The target is an iron chaperone from Aeromicrobium: MTERFETVDEYIASFPSEVQVILEEVRSTIKAAIPGSGETIRYQMPCATLGDRYLIHYAGWKKHVGLYPVPVAGADLEPEIAPLRSDTDTVKLMYDRPVPRELLARIVQFIAAKR

The starting binder is a nanobody, numbered sequentially along its chain: QVQLQESGGGLVMTGGSLRLSCAVSGRTLSEYDFAWFRQAPGKEREFVSGMMGFPGITYSADSVKDRFTISRDKTKNTVYLQMNSLKPEDTAVYYCAAKDPFIIGNPRDPSDYDYWGQGTQVTVSS

Here is the predicted structure of the unmutated complex.
């Protein structure tokens, strides 16, 4: 059971520089999509918050950033999410592709509205 | 609404084992974080062991972490507490509790949990 990051800055700094750039892009996209949102470390990974609620977690892995959890969305959004889904409620953003900023923003806004 | 019902308590000798069950109805296990709490006579309710519904992480109080294991069976929609190497100080009413995993709080604090079972008595005799 490892901790050991108290802040998102510390978490991101633990990765290789090319992954740090991607993680910062995900971080900034989420912040921009949800004005007034905060962040913390939960389950040993970055987590966006709004008010008294956790919204979404993200983590860097060997080949991708994982987003957790992303509930099944409605008919307009889910078809765009589906190609990125891994199993149940996980979304993978592969490092070898640009961060899909507009889609990520829509995902986070959907989650925030649902919470 | 989620409803919780504990079972499996009883009288056991020091060094023995018991397995508590928490039957969950109205909702599935993945929708909630779960924990076991216990309350001995004259004491406050204290955290025993917890399970995050996502991503399935478990954790326990230091006093029980090598002896008690929380687990679940999605097919039976049930949370378990396996208690081994029981001691007289483990004597208490054991409660299963559930909370919304997205409300910010302290998962070891009973006040963070909205749904509770009625409890099951565990008595460990010397």
């Amino acid at each position: 059971m490892t901790e050991r990051f108290e802040t998102v800055d510390e978490y991101i700094a633990s990765f290789p520089s090319e992954v740090q750039v991607i993680l910062e892009e995900v971080r900034s996209t989420i912040k921009a999509a949800i004005p007034g949102s905060g962040e913390t470390i939960r389950y040993q990974m970055p987590c966006a918050t709004l008010g008294d609620r956790y919204l979404i977690h993200y983590a860097g892995w060997k080949k991708h950033v994982g987003l957790y959890p992303v509930p099944v969305a409605g008919a307009d959004l889910e078809p765009e999410i589906a190609p990125l889904r891994s199993d149940t409620d996980t979304v993978k953003l592969m490092y070898d592709r640009p961060v899909p900023r507009e889609l990520l923003a829509r995902i986070v806004q959907f989650i925030a509205a649902k919470r | 609404q989620v409803q919780l019902q504990e079972s499996g308590g009883g009288l056991v000798m020091t060094g023995g084992s018991l397995r508590l069950s928490c039957a969950v109805s109205g909702r599935t296990l993945s929708e909630y974080d779960f924990a076991w709490f216990r309350q001995a006579p004259g004491k406050e309710r204290e955290f025993v062991s917890g399970m995050m519904g996502f991503p399935g992480i478990t954790y326990s109080a230091d006093s029980v972490k090598d002896r008690f294991t929380i687990s679940r069976d999605k097919t039976k929609n049930t949370v378990y507490l396996q208690m081994n190497s029981l001691k007289p100080e483990d004597t208490a009413v054991y409660y299963c509790a559930a909370k919304d995993p997205f409300i910010i709080g302290n998962p070891r604090d009973p006040s963070d949990y909205d749904y509770w079972g009625q409890g099951t008595q565990v008595t460990v005799s010397s």

All structures and outcomes here are computed, not measured by experiment.

Q: Say what the binder changes F102→H/I104→V do to the interaction with the target.

A: They are predicted to loosen it. These CDR3 changes make one ring more polar and shorten an aliphatic side chain. Neither the starting design nor the variant can be placed reliably on the target, so contacts offer no explanation. The starting design remains the baseline.

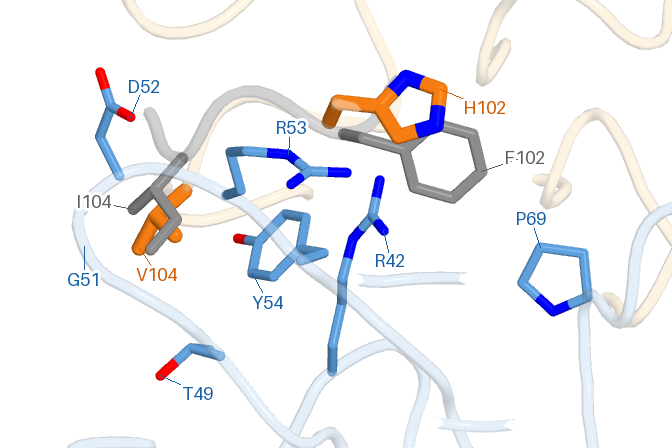
F102→H/I104→V near target R42, D52, R53, Y54 and P69, with old side chains gray, new ones orange and target residues blue. Throughout, dashed lines are the polar contacts of just the one model drawn; the text goes by what most predictions agree on, which may be fewer bonds.

Q: Tell me what P107→E does to affinity for the target.

A: It raises the predicted affinity. The binder now takes a defined position, with E107 in CDR3 forming a salt bridge to target R42 and resting against target Y43. An acid plausibly suits this basic spot, and removing proline may also free the loop's backbone. This variant becomes the baseline.

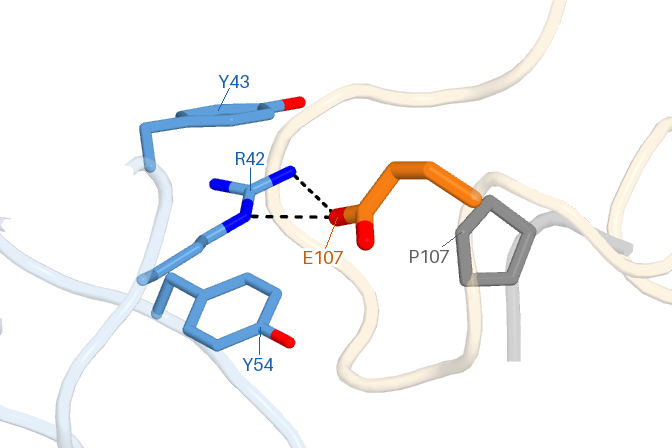
P107→E with target R42, Y43 and Y54.

Q: After F102→I, how well does this binder bind?

A: Less well than before, by prediction. In the baseline, binder F102 makes a main-chain hydrogen bond with target Y54 and lies against target P69 and R115. The variant has no dependable placement. In this setting, a flat ring may fit that surface better than a branched side chain. F102 stays.

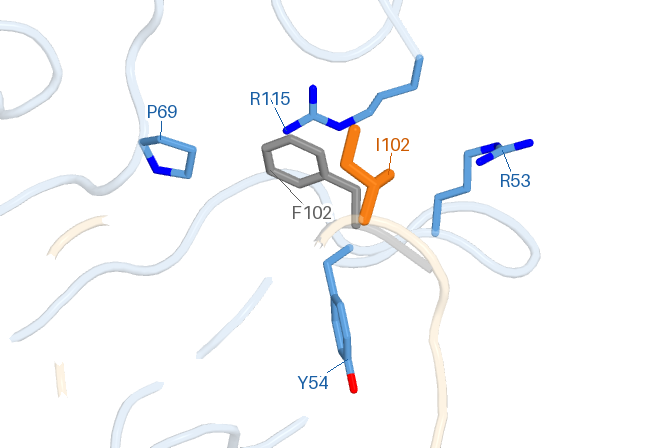
F102→I with target R53, Y54, P69 and R115.

Q: Rank D100→G/P101→D against the baseline: which binds the target more strongly?

A: The baseline is predicted to bind far more strongly. In its CDR3, D100 forms a salt bridge with target R53, and the backbone of P101 hydrogen-bonds to target R42. The variant finds no clear binding position. Adding glycine while removing proline may make the loop too flexible, though neither change can be blamed alone. Both are dropped.

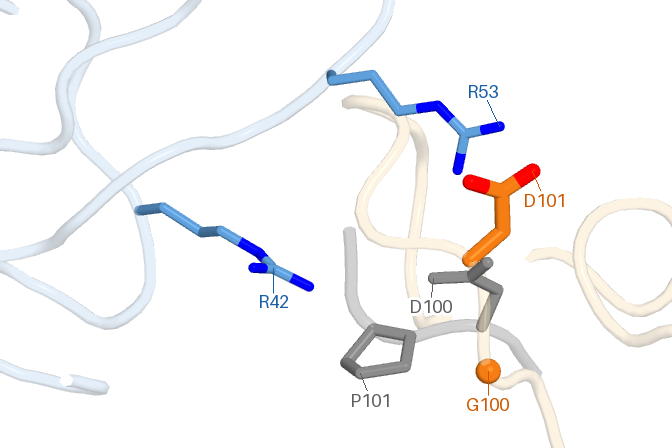
D100→G/P101→D laid onto the earlier design's pose, with target R42 and R53.

Q: Say what D100→N/G105→K does to the interaction with the target.

A: It greatly loosens the modelled interaction. N100 lacks the charge that pairs with target R53, and lysine adds bulk at CDR3 position 105, whose backbone hydrogen-bonds to target Y54. Either could unsettle the loop, but the variant's placement is too uncertain to tell. The baseline stands.

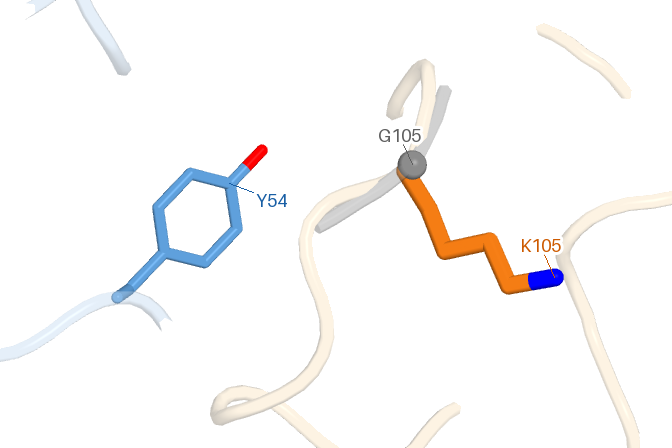
G105→K with target Y54.

Q: Tell me what F102→N/I104→P does to affinity for the target.

A: It lowers the predicted affinity sharply. Binder I104 lies against target T49, D52, R53 and Y54, and the backbones of binder F102 and I104 pair with those of target Y54 and D52, respectively. No reliable complex emerges for the variant. Proline has no amide hydrogen and could disrupt this pairing, while asparagine gives up the ring that meets target P69 and R115. Neither is kept.

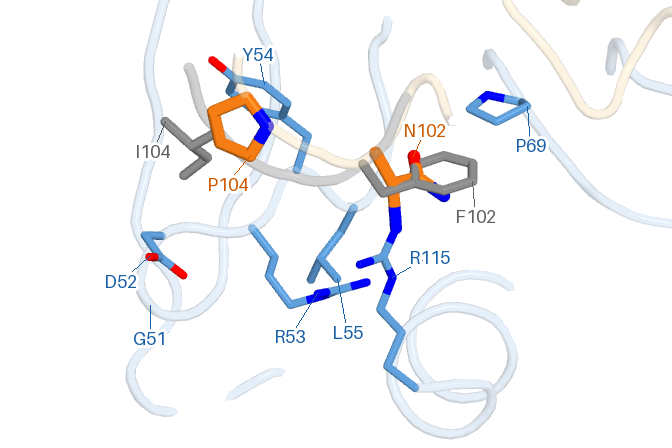
F102→N/I104→P with target G51 through L55, P69 and R115.

Q: After I57→S, how well does this binder bind?

A: It is expected to bind less well. I57, in the binder's CDR2, rests on target M45, and with serine the binding position becomes uncertain. A small polar group is probably a poor substitute in this hydrophobic contact. I57 stays.

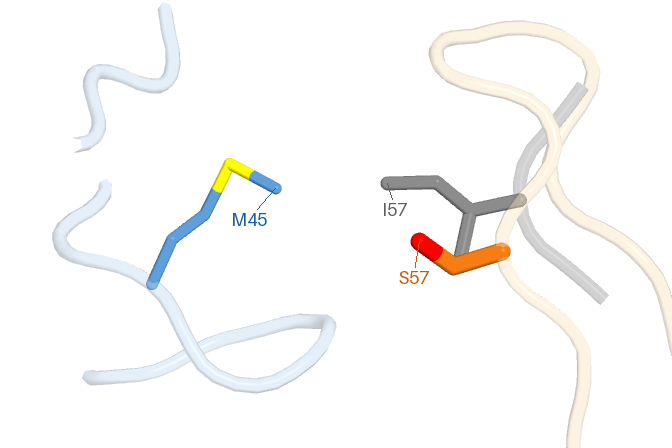
I57→S with target M45.

Q: Rank Y59→L/I104→K against the baseline: which binds the target more strongly?

A: The variant is predicted to be far stronger. In CDR2, Y59 has no consistent partner, whereas L59 settles against target Y43. Binder K104 keeps the packing and backbone pairing of isoleucine and adds a hydrogen bond to the backbone of target G51. Lysine can do both jobs because it has a long hydrocarbon stem and a polar tip.

Elsewhere, binder M51 gains a backbone hydrogen bond to target Y43, binder I57 meets that same tyrosine, and binder M52 meets target M45. Binder D33 loses its hydrogen bond to target Y43, and target R53 loses its salt bridge with binder D100 and its packing with binder I103. The credit cannot be divided between the two changes, and both enter the baseline.

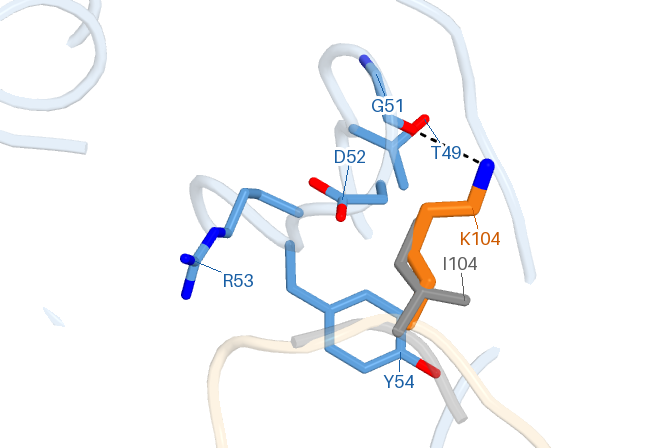
I104→K with target T49, G51, D52, R53 and Y54.

Q: Say what F54→W does to the interaction with the target.

A: Nothing notable; the predicted interaction holds. Binder F54, in CDR2, touches target P69, D89 and T90. Tryptophan covers target P69, D87, T88 and D89 and hydrogen-bonds to the backbone of the last, but binder framework residue D62 loses its salt bridge with target R4. Gain and loss may cancel. The baseline keeps F54.

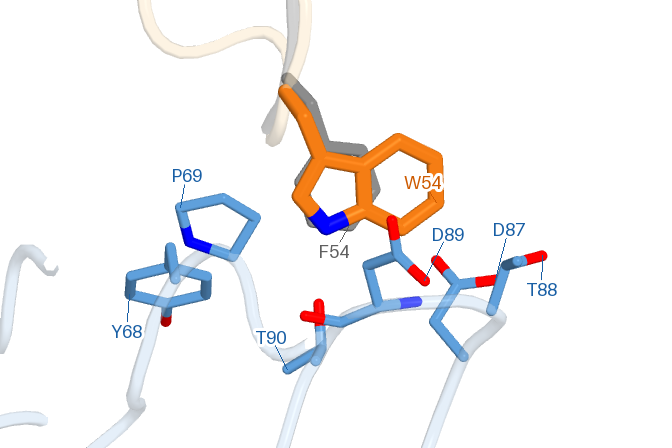
F54→W with target Y68, P69 and D87 through T90.

Q: Tell me what L59→Y/F102→N does to affinity for the target.

A: It lowers the computed affinity greatly. The binder gives up both the leucine on target Y43 and the ring on target P69 and R115, and it no longer docks in a well-defined way. Weaker packing in two loops is a likely cause, with each change's share unknown. Both are discarded.

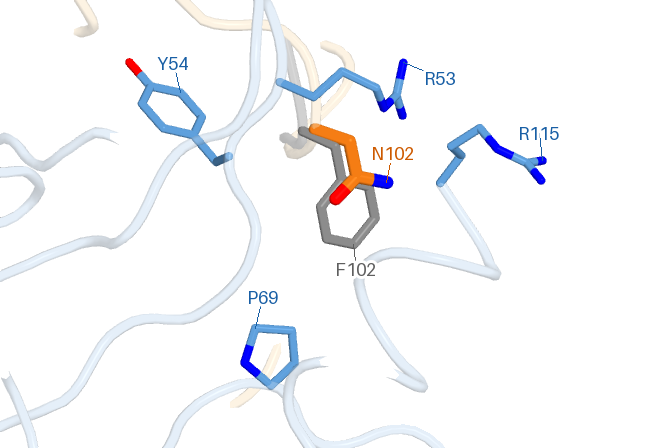
F102→N with target R53, Y54, P69 and R115.

Q: After G105→L/E107→R, how well does this binder bind?

A: Far less well, according to the prediction. In the baseline, the backbone of binder G105 bonds to target Y54, and binder E107 leans on target Y43. The variant cannot be positioned with confidence. Leucine may crowd the close backbone approach, and arginine may be repelled by target R42. The baseline is unchanged.

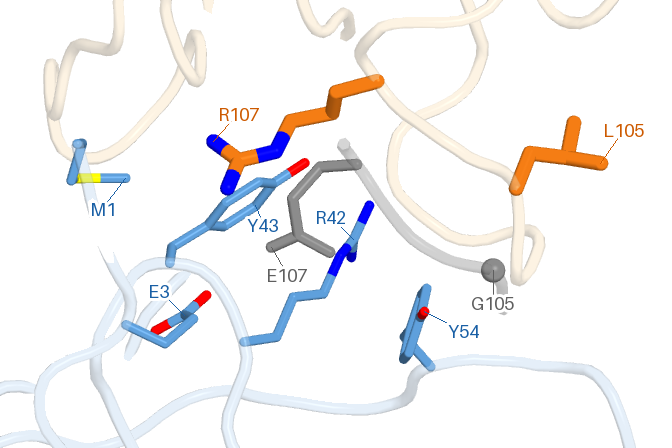
G105→L/E107→R with target M1, E3, R42, Y43 and Y54.

Q: Rank D100→E against the baseline: which binds the target more strongly?

A: The baseline does, as modelled. Binder D100 by now only grazes target R53, and the longer E100 finds no lasting partner. Binder F54 also loses contact with target P69, and binder D62 loses its salt bridge to target R4. Since the charge is the same, the extra length may shift how the binder sits, though the local contacts do not show how. D100 stays.

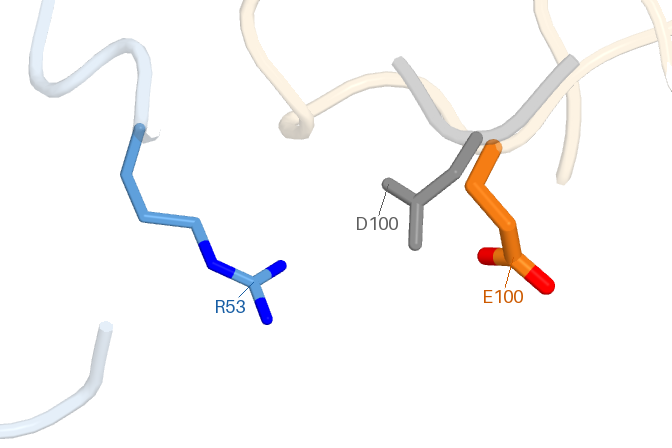
D100→E with target R53.

Q: Say what G53→A/P55→G does to the interaction with the target.

A: It tightens the predicted interaction. Binder position 53 has no regular target contact before or after. Binder P55 presses on target Y68, whereas G55 only brushes target Y68, D89 and T90. The gain appears between the two changes, where binder F54 now also reaches target H57 and Y68. Moving the flexible glycine along CDR2 may let that ring seat more fully. The pair is carried forward together.

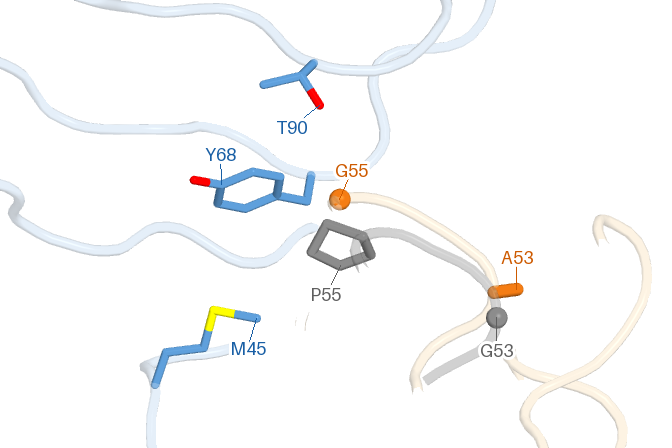
G53→A/P55→G with target M45, Y68 and T90.

Q: Tell me what F54→W/F102→I does to affinity for the target.

A: It leaves the predicted affinity about the same. Binder W54 keeps target Y68, P69 and D89 but not H57, and the salt bridge from binder D62 to target R4 is lost. Binder I102 preserves the backbone bond with target Y54 and trades target P69 for R53 and R115. F102→I was harmful earlier, so the contacts gained since may make the ring less necessary. Neither change is adopted.

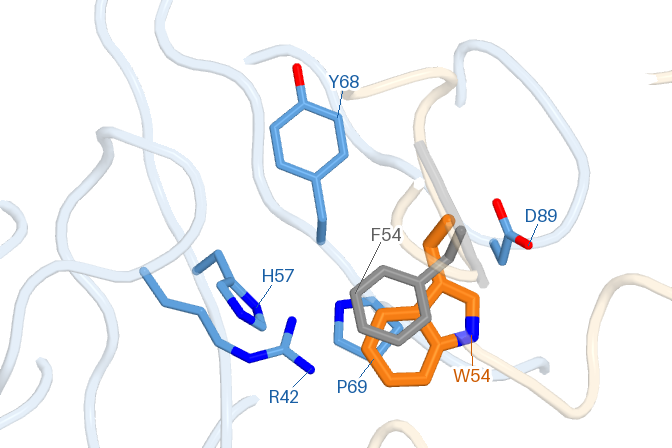
F54→W with target R42, H57, Y68, P69 and D89.

Q: After G50→M, how well does this binder bind?

A: It is predicted to bind much less well. G50, in CDR2, is only just in contact with target Y43. Methionine packs against that ring, binder D33 gains packing and a hydrogen bond there, and binder L59 reaches target Q44. However, binder M51 loses its backbone bond to target Y43, binder I57 loses its contact with the same residue, and binder M52 leaves target H57. The added bulk probably displaces the tyrosine from a better fit against CDR2. G50 stays.

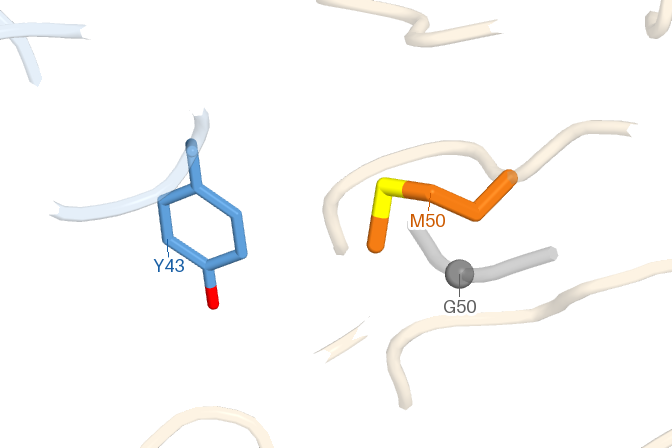
G50→M with target Y43.

Q: Rank F54→W alone against the present baseline: which binds the target more strongly?

A: Neither; they look equivalent in the prediction. Both rings contact target Y68, P69 and D89, and only phenylalanine also meets target H57. This patch seems to accept a larger aromatic group without rewarding it, so F54 remains.

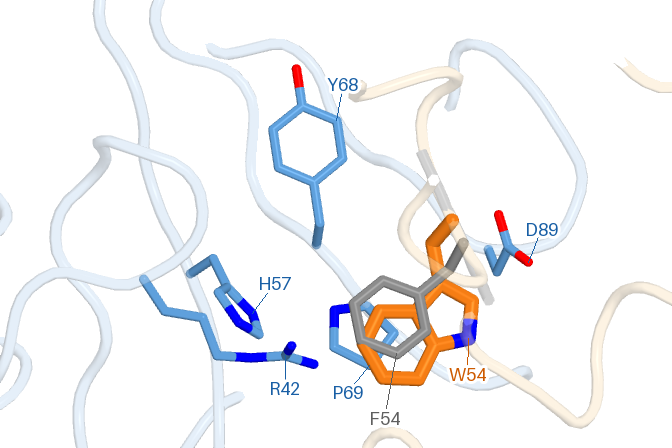
F54→W beside target H57, Y68, P69 and D89.

Q: Say what E107→V does to the interaction with the target.

A: It loosens the computed interaction. Binder E107 now lies against target R42 and Y43 and hydrogen-bonds to the latter's backbone. Valine retains only the packing on the tyrosine. Glutamate's reach and polar end thus appear useful even without the salt bridge seen earlier. E107 is retained.

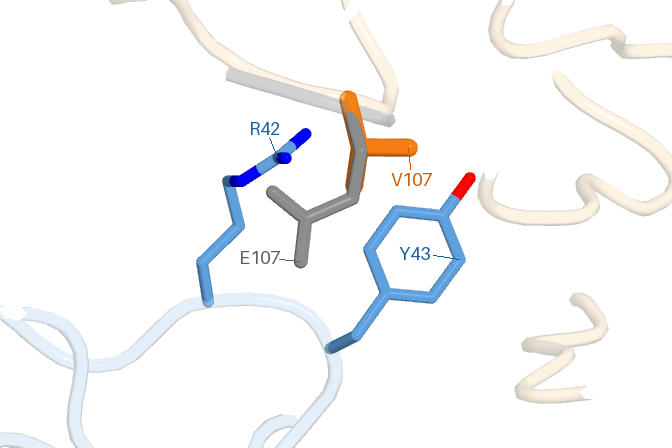
E107→V with target R42 and Y43.

The best design overall carries G53→A/P55→G/Y59→L/I104→K/P107→E and is predicted to bind far better than the start, with a confidently modelled interface: QVQLQESGGGLVMTGGSLRLSCAVSGRTLSEYDFAWFRQAPGKEREFVSGMMAFGGITLSADSVKDRFTISRDKTKNTVYLQMNSLKPEDTAVYYCAAKDPFIKGNERDPSDYDYWGQGTQVTVSS

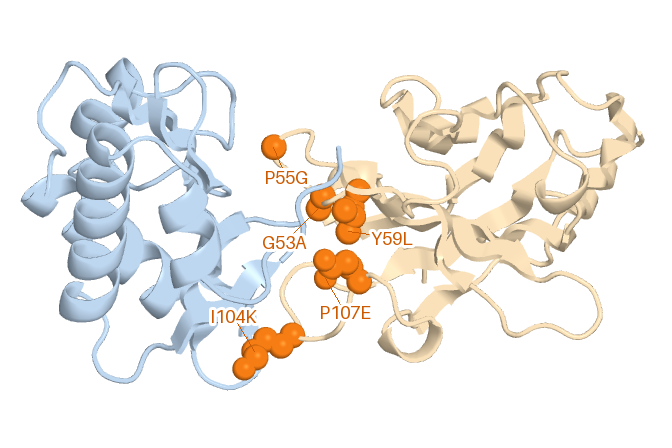
The whole final complex, with the target pale blue, the binder pale orange and side chains that differ from the start as orange spheres.

For this target, the predictions favor a hydrophobic CDR2 gathered around target Y43 and M45. Binder M52, I57 and L59 supply the packing, the backbone of M51 adds a hydrogen bond, and glycine at 50 appears to leave the necessary room. An aromatic ring at binder position 54 covers target Y68, P69 and D89. Phenylalanine is large enough, and it does better flanked by A53 and G55.

In CDR3, the predictions favor a backbone able to hydrogen-bond along the target, from binder P101 to target R42, from binder F102 and G105 to target Y54, and from binder K104 to target D52. The preferred side chains are hydrophobic at 102, long with a hydrogen-bond donor at 104, aspartate at 100 and glutamate at 107. Binder D33 and D62 complete the interface with salt bridges to target R42 and R4, respectively.

The predictions disfavor bulk at binder position 50, a small polar residue at 57, a longer acid at 100 and valine at 107. Less certainly, because the evidence comes from paired changes, they also argue against replacing P101 or G105, or placing tyrosine at 59, a polar residue at 102, proline at 104 or a positive charge at 107.